User: The target is a MarR family transcriptional regulator from Desulfovibrionaceae.

Target sequence: MQYDIEQTASYLIYRVGRLLRIRVVQHFAEKGLDISPEQWELLLRIAEKGTPTLGDLADPLANDHPNVTRQVNGLVSLGLAVKTRHPEDRRSHVVSVSPQGQALINEHLPDLIEAKAEFFDGLDQNDVSSLITNLQTILGNLSR

Starting binder: MSKIKKKLIKIFKEIIEAAKNKDLKLLISASRELTKIDKEVKEGDDNDEEVKKLIEILYELIVKIALRLSR

Computed backbone of the complex, before any changes:
Amino acid sequence: MQYDIEQTASYLIYRVGRLLRIRVVQHFAEKGLDISPEQWELLLRIAEKGTPTLGDLADPLANDHPNVTRQVNGLVSLGLAVKTRHPEDRRSHVVSVSPQGQALINEHLPDLIEAKAEFFDGLDQNDVSSLITNLQTILGNLSR
Amino acid sequence: MSKIKKKLIKIFKEIIEAAKNKDLKLLISASRELTKIDKEVKEGDDNDEEVKKLIEILYELIVKIALRLSR
């Protein structure tokens, strides 16, 4: 059996990630919206957490606090999020989803989740659970 | 209880069932039903604040469950 780089786990993880990102870009572009996949994911994380701080939104594995600040400011400029001072710590801010941001989530989340589910056609729940566990292990190794 | 409120209660039950059974397809169907009702309420002249609040609560619940189930 000859070596095939395109069948390696690392290449497949990279390619799958890239293709998933492209589908989110295409979805919003087809709707005439200039929303990046990173902005979309950040908006969803804000919605899930309620009123997180900027620190709560930073990925500790990626140490990406300056990038998160930039992306939150982008969402605020689009009218999709609101940044206010933390009520108990004036040097920090909390972020919430605006009414317009909530409307965007409500309108687009079902389509994007349905498309994502179709990407996993042919995998049962045990397959997906094992994949998640393995990816989490790899992420942990990469954060060291 | 209005017909709209009865439909919203039905959607809530579907959301809870979807969460219990990890049924993403049922959750997506419930979300689309809710969006249809939301459009009807906005296009109508009904200004029932309780209905609007129920719709917002259901959207928030759908988003939280959808994110959990899709990960």
């Amino acid at each position: 059996m000859q070596y095939d780089i395109e069948q390696t786990a690392s290449y497949l993880i990279y390619r799958v990630g890239r293709l998933l990102r492209i589908r989110v870009v295409q979805h919003f572009a087809e709707k005439g919206l200039d929303i990046s996949p990173e902005q979309w994911e950040l908006l969803l994380r804000i919605a899930e957490k309620g009123t997180p701080t900027l620190g709560d939104l930073a990925d500790p594995l990626a140490n990406d606090h300056p990038n998160v600040t930039r992306q939150v400011n982008g969402l605020v400029s689009l009218g999709l999020a609101v940044k206010t001072r933390h009520p108990e710590d004036r040097r920090s801010h909390v972020v919430s989803v605006s009414p317009q941001g909530q409307a965007l989530i409500n309108e687009h989340l079902p389509d994007l989740i349905e498309a994502k589910a179709e990407f996993f056609d042919g995998l049962d729940q045990n397959d997906v659970s094992s994949l998640i566990t393995n990816l989490q292990t790899i992420l942990g190794n990469l954060s060291r | 209880m209005s017909k709209i409120k009865k439909k919203l209660i039905k959607i809530f039950k579907e959301i809870i069932e979807a969460a219990k059974n990890k049924d993403l397809k049922l959750l997506i169907s419930a979300s689309r039903e809710l969006t249809k009702i939301d459009k009807e309420v906005k296009e109508g002249d009904d200004n029932d604040e309780e209905v609007k609040k129920l719709i917002e609560i259901l959207y928030e619940l759908i988003v939280k469950i959808a994110l959990r189930l899709s990960r």

Advisor: All structures and binding outcomes discussed here are computed predictions rather than measurements.

User: What does the first step, L24Q+R71K, do to the binder?

Advisor: The pair is disfavored by the calculation. It makes position 24 in the binder's helix 2 polar and keeps a positive side chain at the C-terminus. Neither version is placed reliably on the target, so contacts cannot explain the result. The starting design remains the current lead.

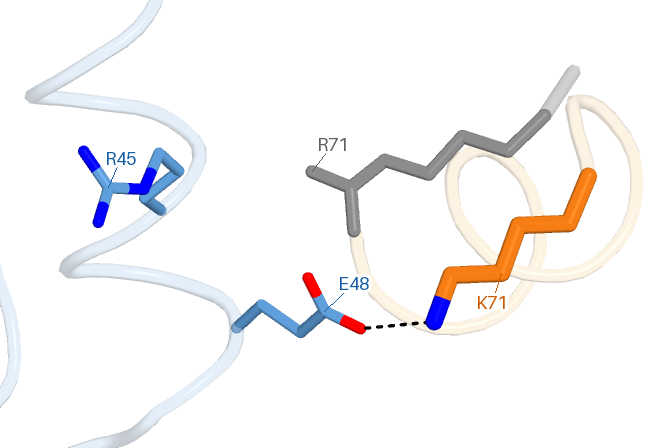
R71K near target R45 and E48, with the old side chain in gray, the new one in orange and target residues in blue. Each close-up shows one of several predicted models, with close polar atoms joined by dashes; the text follows the consensus of the predictions, so the two can differ.

User: What about V63F, in helix 3?

Advisor: The modelled interface improves, and V63F is carried forward. The binder now takes a definite position, with F63 against target A47, E48, I105 and L109. The large aromatic ring probably fills a mostly nonpolar space between target helices that valine is too small to occupy.

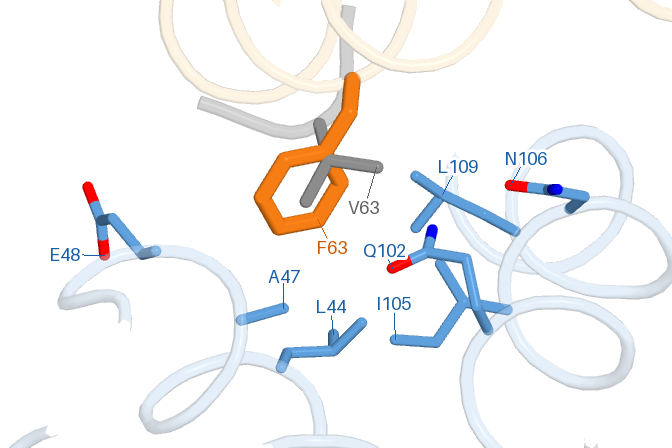
V63F among target residues including A47, E48, I105 and L109.

User: How does I28Q+R71V fare?

Advisor: It is predicted to be neutral, so the current lead stays. In helix 2, I28 touches target E114, while Q28 also reaches P110 and I113. Binder K22, L24 and L27 gain contacts too. However, V71 gives up the salt bridge from R71 to target E48 and only grazes V128 and I132. The gains and the loss may cancel.

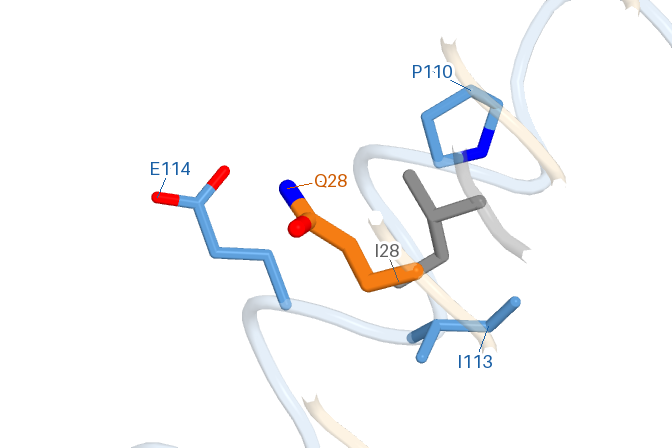
I28Q beside target P110, I113 and E114.

User: And Y59H+R71P?

Advisor: This design is predicted to bind much more tightly and becomes the current lead. H59, in helix 3, rests against target N106 as tyrosine did. At the binder's tail, the salt bridge to target E48 disappears, and P71 lies against target K116, A117 and F120, with a backbone hydrogen bond to K116. Binder S70 also gains a hydrogen bond to that lysine, and binder K39 forms a salt bridge with target E107. Proline's rigid ring may settle the tail, though this step does not separate the two swaps.

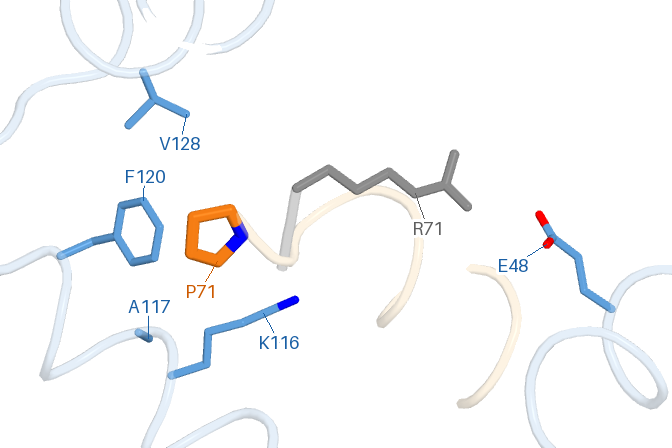
R71P with target E48, K116, A117 and F120.

User: What happens with I28M+S31P?

Advisor: The modelled interface deteriorates sharply, and the pair is dropped. M28 extends from target E114 to P110 and I113, and P31 meets target P110 more fully than serine did. Yet binder K39 loses its salt bridge, and the tail loses contact with target I113 and A117. Proline lacks a backbone amide hydrogen and may distort helix 2, but methionine could share the blame.

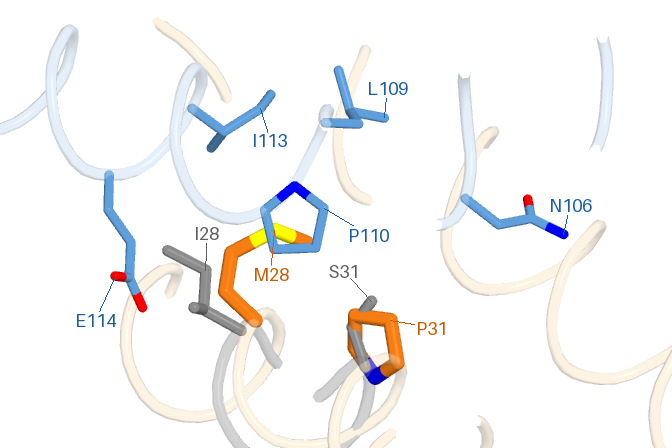
I28M+S31P near target N106, P110, I113 and E114.

User: What does G44K do?

Advisor: The calculation shows essentially no change, and the swap is not kept. Position 44 sits in a binder loop, where neither glycine nor lysine makes lasting contact with the target, so the added charge appears to have no partner.

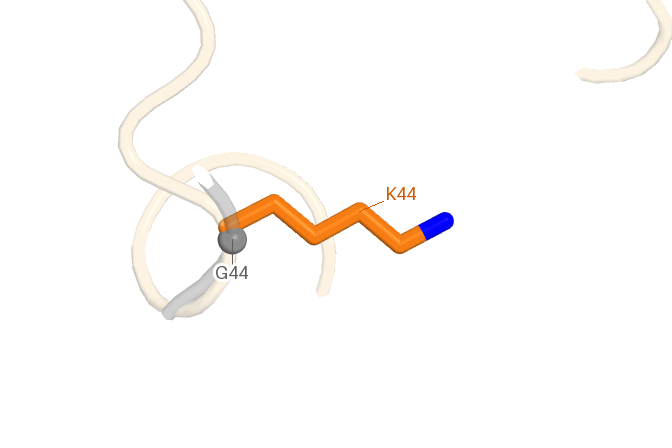
G44K, with no target residue close enough to be drawn.

User: How about L24F+S70Q?

Advisor: It is strongly disfavored by the calculation, leaving the current lead in place. F24 keeps leucine's contact with target I113 and adds A117. Q70 still hydrogen bonds to target K116 but lacks serine's contact with I113. The binder's P71 backbone hydrogen bond and K39 salt bridge both vanish. Either larger side chain could be nudging the binder out of position.

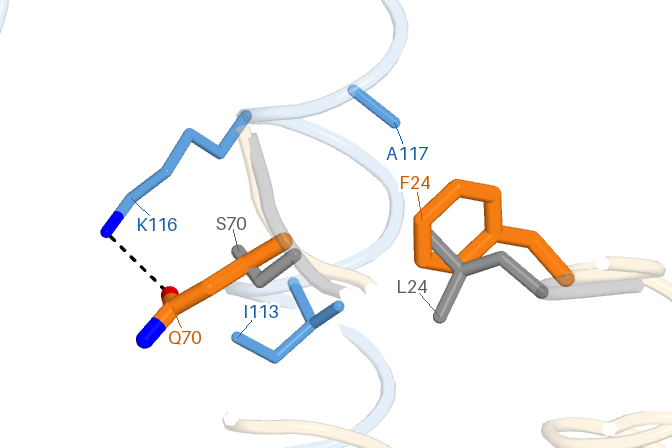
L24F+S70Q alongside target I113, K116 and A117.

User: What is the prediction for K22R+P71M?

Advisor: The pair is predicted to be highly deleterious and is set aside. Binder loop position 22 only brushes target Q125 with either side chain. M71 abandons proline's site on target K116, A117 and F120 for a faint contact with I132. The tail's hydrogen bonds to target K116 go, as does the binder's K39 salt bridge. The displaced tail looks the likelier cause.

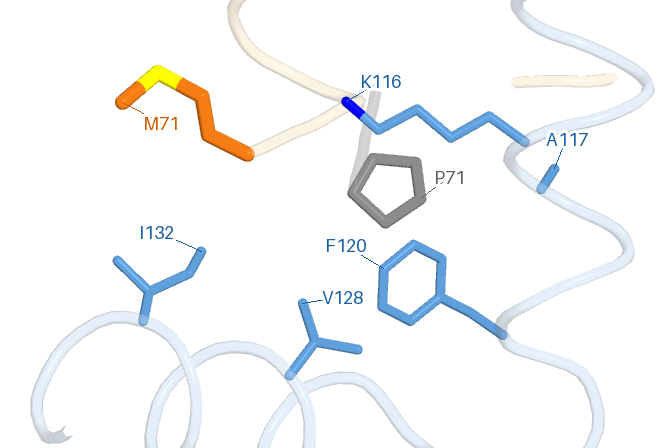
P71M with target K116, A117, F120 and I132.

User: And L24K+I28V?

Advisor: This version is predicted to bind far more weakly, so the current lead holds. K24 touches target A117 in place of I113, while V28 keeps target E114 and adds P110. Binder K39 loses its salt bridge, and the tail slips off target I113 and A117. A charge may be unwelcome where leucine made a nonpolar contact, but this step alone cannot show that.

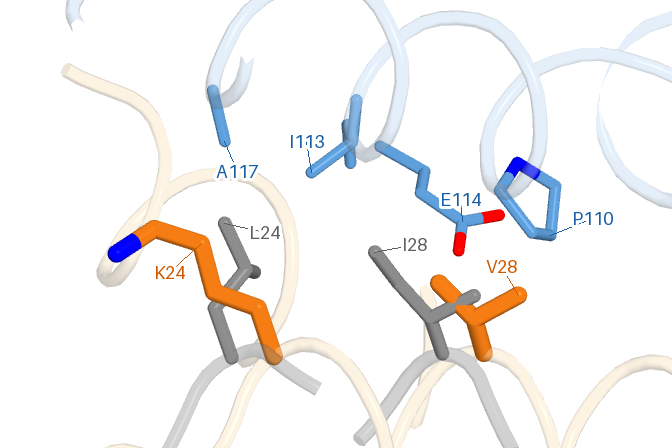
L24K+I28V near target P110, I113, E114 and A117.

User: What comes of I28N+T35Q?

Advisor: The modelled interface deteriorates, and neither swap is kept. N28 touches target P110 and hydrogen bonds to D111 and E114. Further along helix 2, where T35 only skimmed target N106, Q35 bonds to that residue's backbone and meets E107. Binder K25, A66 and L67 also gain contacts. Against that, the salt bridges from binder R32 to target E114 and binder K39 to target E107 are lost, along with the binder's P71 backbone hydrogen bond. The new polar contacts may be displacing more useful ones.

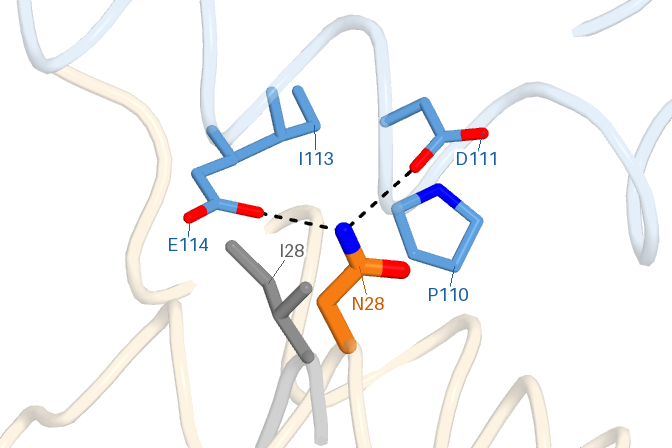
I28N beside target P110, D111, I113 and E114.

User: How does R32Y+P71V turn out?

Advisor: The calculation heavily disfavors it, and the current lead is unchanged. R32, in helix 2, forms salt bridges with target D111 and E114, whereas uncharged Y32 only hydrogen bonds to D111. V71 still touches target K116 and F120 but loses A117 and the backbone hydrogen bond. Both the lost charge pairing and the altered tail plausibly contribute.

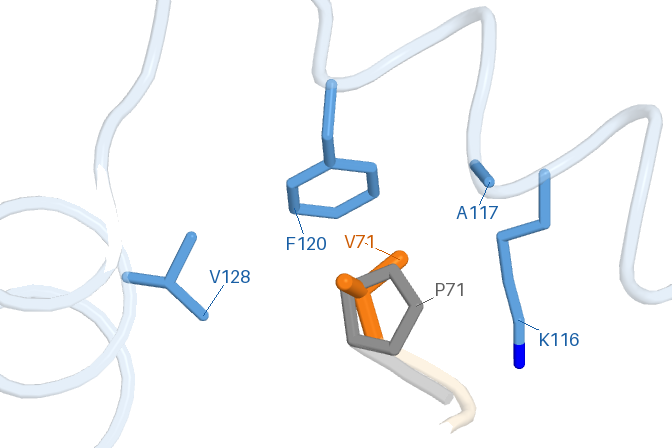
P71V with target K116, A117, F120 and V128.

User: What about S31A+L67M?

Advisor: The pair is predicted to be beneficial and joins the current lead. S31 made only glancing contact with target N106 and P110, while A31 sits against P110. In helix 3, L67 lay against target E48, while M67 reaches target L109. Each new side chain finds a nonpolar partner, and alanine also suits a helix, so either swap or both could explain the gain.

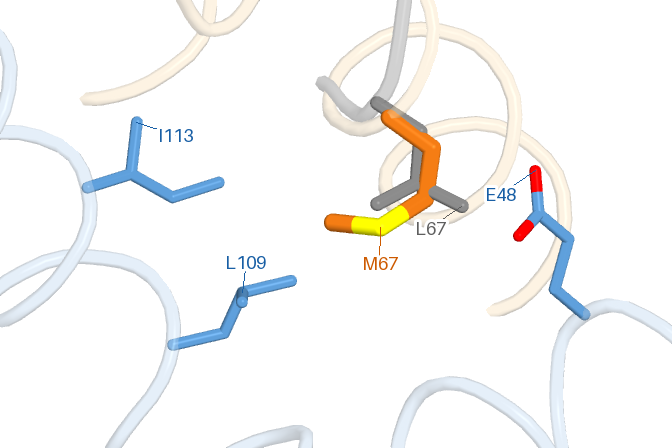
L67M near target E48, L109 and I113.

User: What does F63W change?

Advisor: Predicted binding becomes much weaker, so F63 stays. Phenylalanine contacts target L44, A47, E48, I105 and L109, of which tryptophan retains only L44 and L109. Binder M67 loses target L109 and binder S70 loses target I113, although the terminal proline picks up target V128. The larger ring probably cannot seat in the same space and disturbs its neighbors.

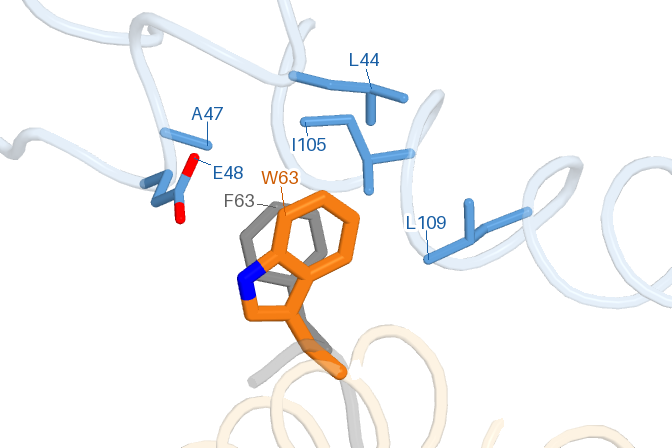
F63W among target L44, A47, E48, I105 and L109.

User: And A66K?

Advisor: The modelled interface deteriorates severely, and the swap is discarded. A66, in helix 3, hardly reaches target L109 and I113. K66 presses against both, and binder M67 loses its contact with L109. A long, charged side chain seems to crowd this nonpolar patch.

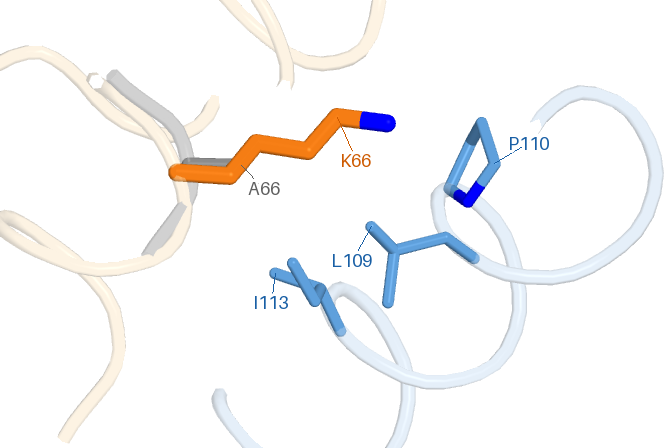
A66K beside target L109, P110 and I113.

User: How does I28V do by itself?

Advisor: It is predicted to be neutral, and the current lead keeps I28. Valine retains target I113 and E114 and adds P110, while binder S70 loses target I113. This tolerance suggests that L24K was the main problem in L24K+I28V, although that pair was made on an earlier lead.

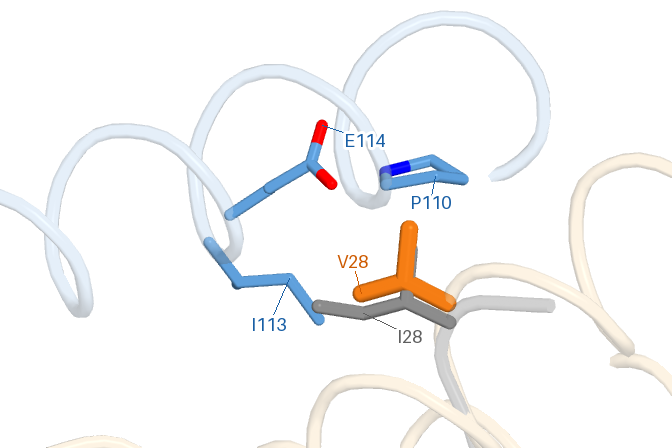
I28V with target P110, I113 and E114.

User: What happens with R32Q+M67F?

Advisor: The pair is disfavored by the calculation and is not carried forward. Q32 replaces arginine's salt bridges to target D111 and E114 with hydrogen bonds. F67 keeps target L109 and adds L44. Binder T35 and P71 gain contacts, while binder S70 loses target I113. As with R32Y, removing the positive charge beside an acidic patch is a plausible cost, but neither step isolates it.

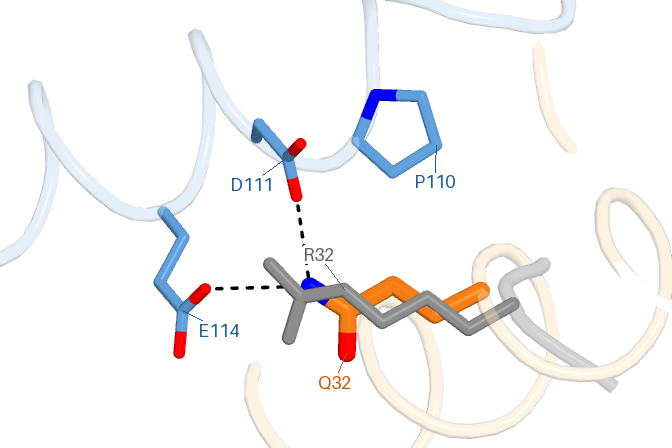
R32Q near target P110, D111 and E114.

User: What about I28F+F63I?

Advisor: It is predicted to be strongly deleterious, so the current lead stands. The binder no longer has a dependable placement, leaving no new contacts to interpret. The designs with V63 had the same trouble, which suggests that a smaller, branched side chain cannot replace the ring. Added bulk at binder position 28, where isoleucine met target I113 and E114, may also matter.

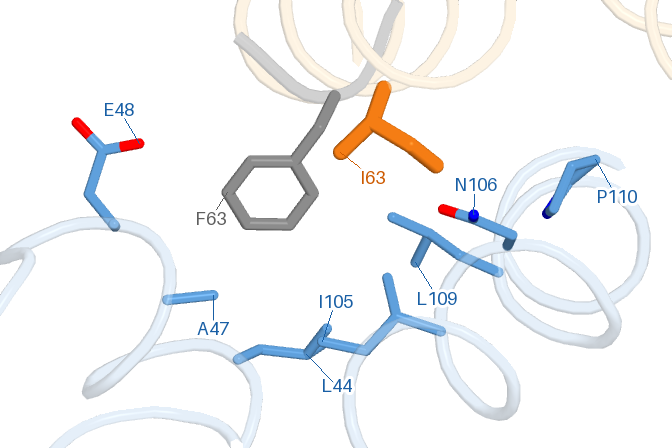
F63I with target residues including L44, A47, E48, I105 and L109.

User: How does T35L fare?

Advisor: It is favored by the calculation and enters the current lead. Threonine only brushed target N106, whereas leucine lies against both N106 and E107. Its longer, nonpolar side chain probably covers the carbon portions of these polar residues, and its preference for helices may steady helix 2.

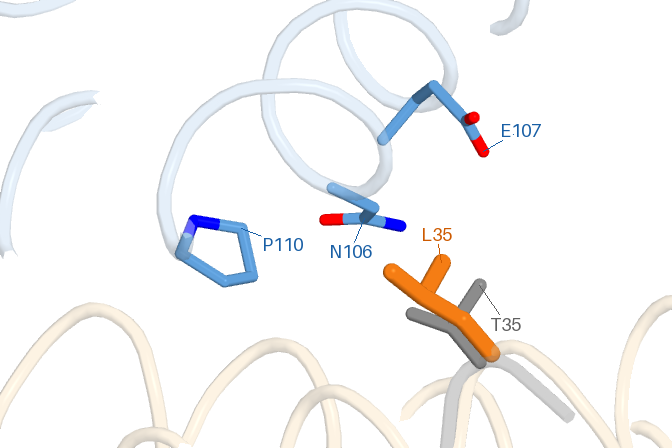
T35L beside target N106, E107 and P110.

User: And K39R+I62V?

Advisor: The modelled interface is about as good as before, and the pair is not adopted. In the current lead, K39 in helix 2 no longer holds a steady target contact. R39 restores the salt bridge to target E107, and binder L35 gains target P110, but binder M67 loses target L109. Position 62 in the binder's helix 3 has no lasting contact either way. The added salt bridge comes with no net benefit.

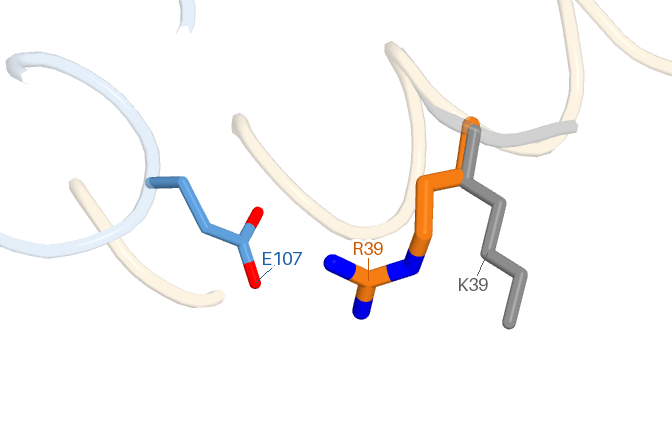
K39R with target E107.

User: Which design is best overall?

Advisor: It is the lead carrying S31A+T35L+Y59H+V63F+L67M+R71P. It is predicted to bind far more tightly than the starting design, and its interface is modelled with confidence.

Final binder: MSKIKKKLIKIFKEIIEAAKNKDLKLLISAARELLKIDKEVKEGDDNDEEVKKLIEILHELIFKIAMRLSP

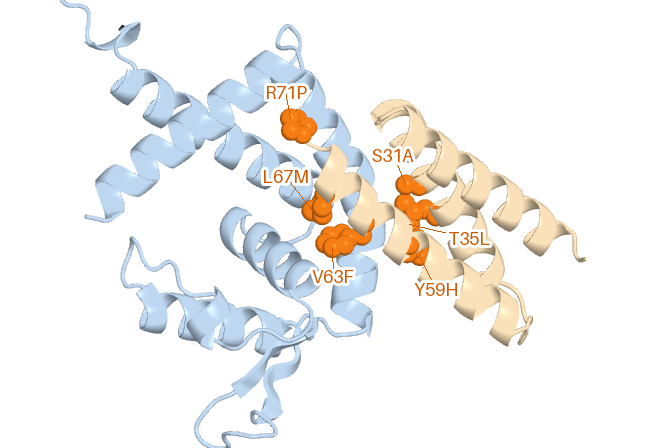
The whole final complex, with the target in pale blue, the binder in pale orange and side chains that differ from the start as orange spheres.

User: What does this target want from a binder?

Advisor: The predictions favor a largely nonpolar face on helices 2 and 3, supported by a charged contact and a well-seated tail. The clearest preference is phenylalanine at binder position 63, against target L44, A47, E48 and I105. Leucine at binder position 35, over target N106 and E107, also helps as a single swap.

The other preferences rest on paired swaps and are less certain. They are a small A31 against target P110, a flexible M67 against target L109, and a positive R32 pairing with target D111 and E114. In the tail, S70 and the P71 backbone hydrogen bond to target K116, while the proline meets target A117 and F120. Binder L24 and I28 cover target I113, with valine tolerated at 28, and binder H59 rests on target N106.

The calculation disfavors tryptophan or valine at binder position 63 and lysine at 66. It also disfavors the designs that put proline at 31, replace L24 or R32, or remove P71. Added contacts are no guarantee of improvement, since several designs gain them locally, lose others elsewhere, and are predicted to bind more weakly.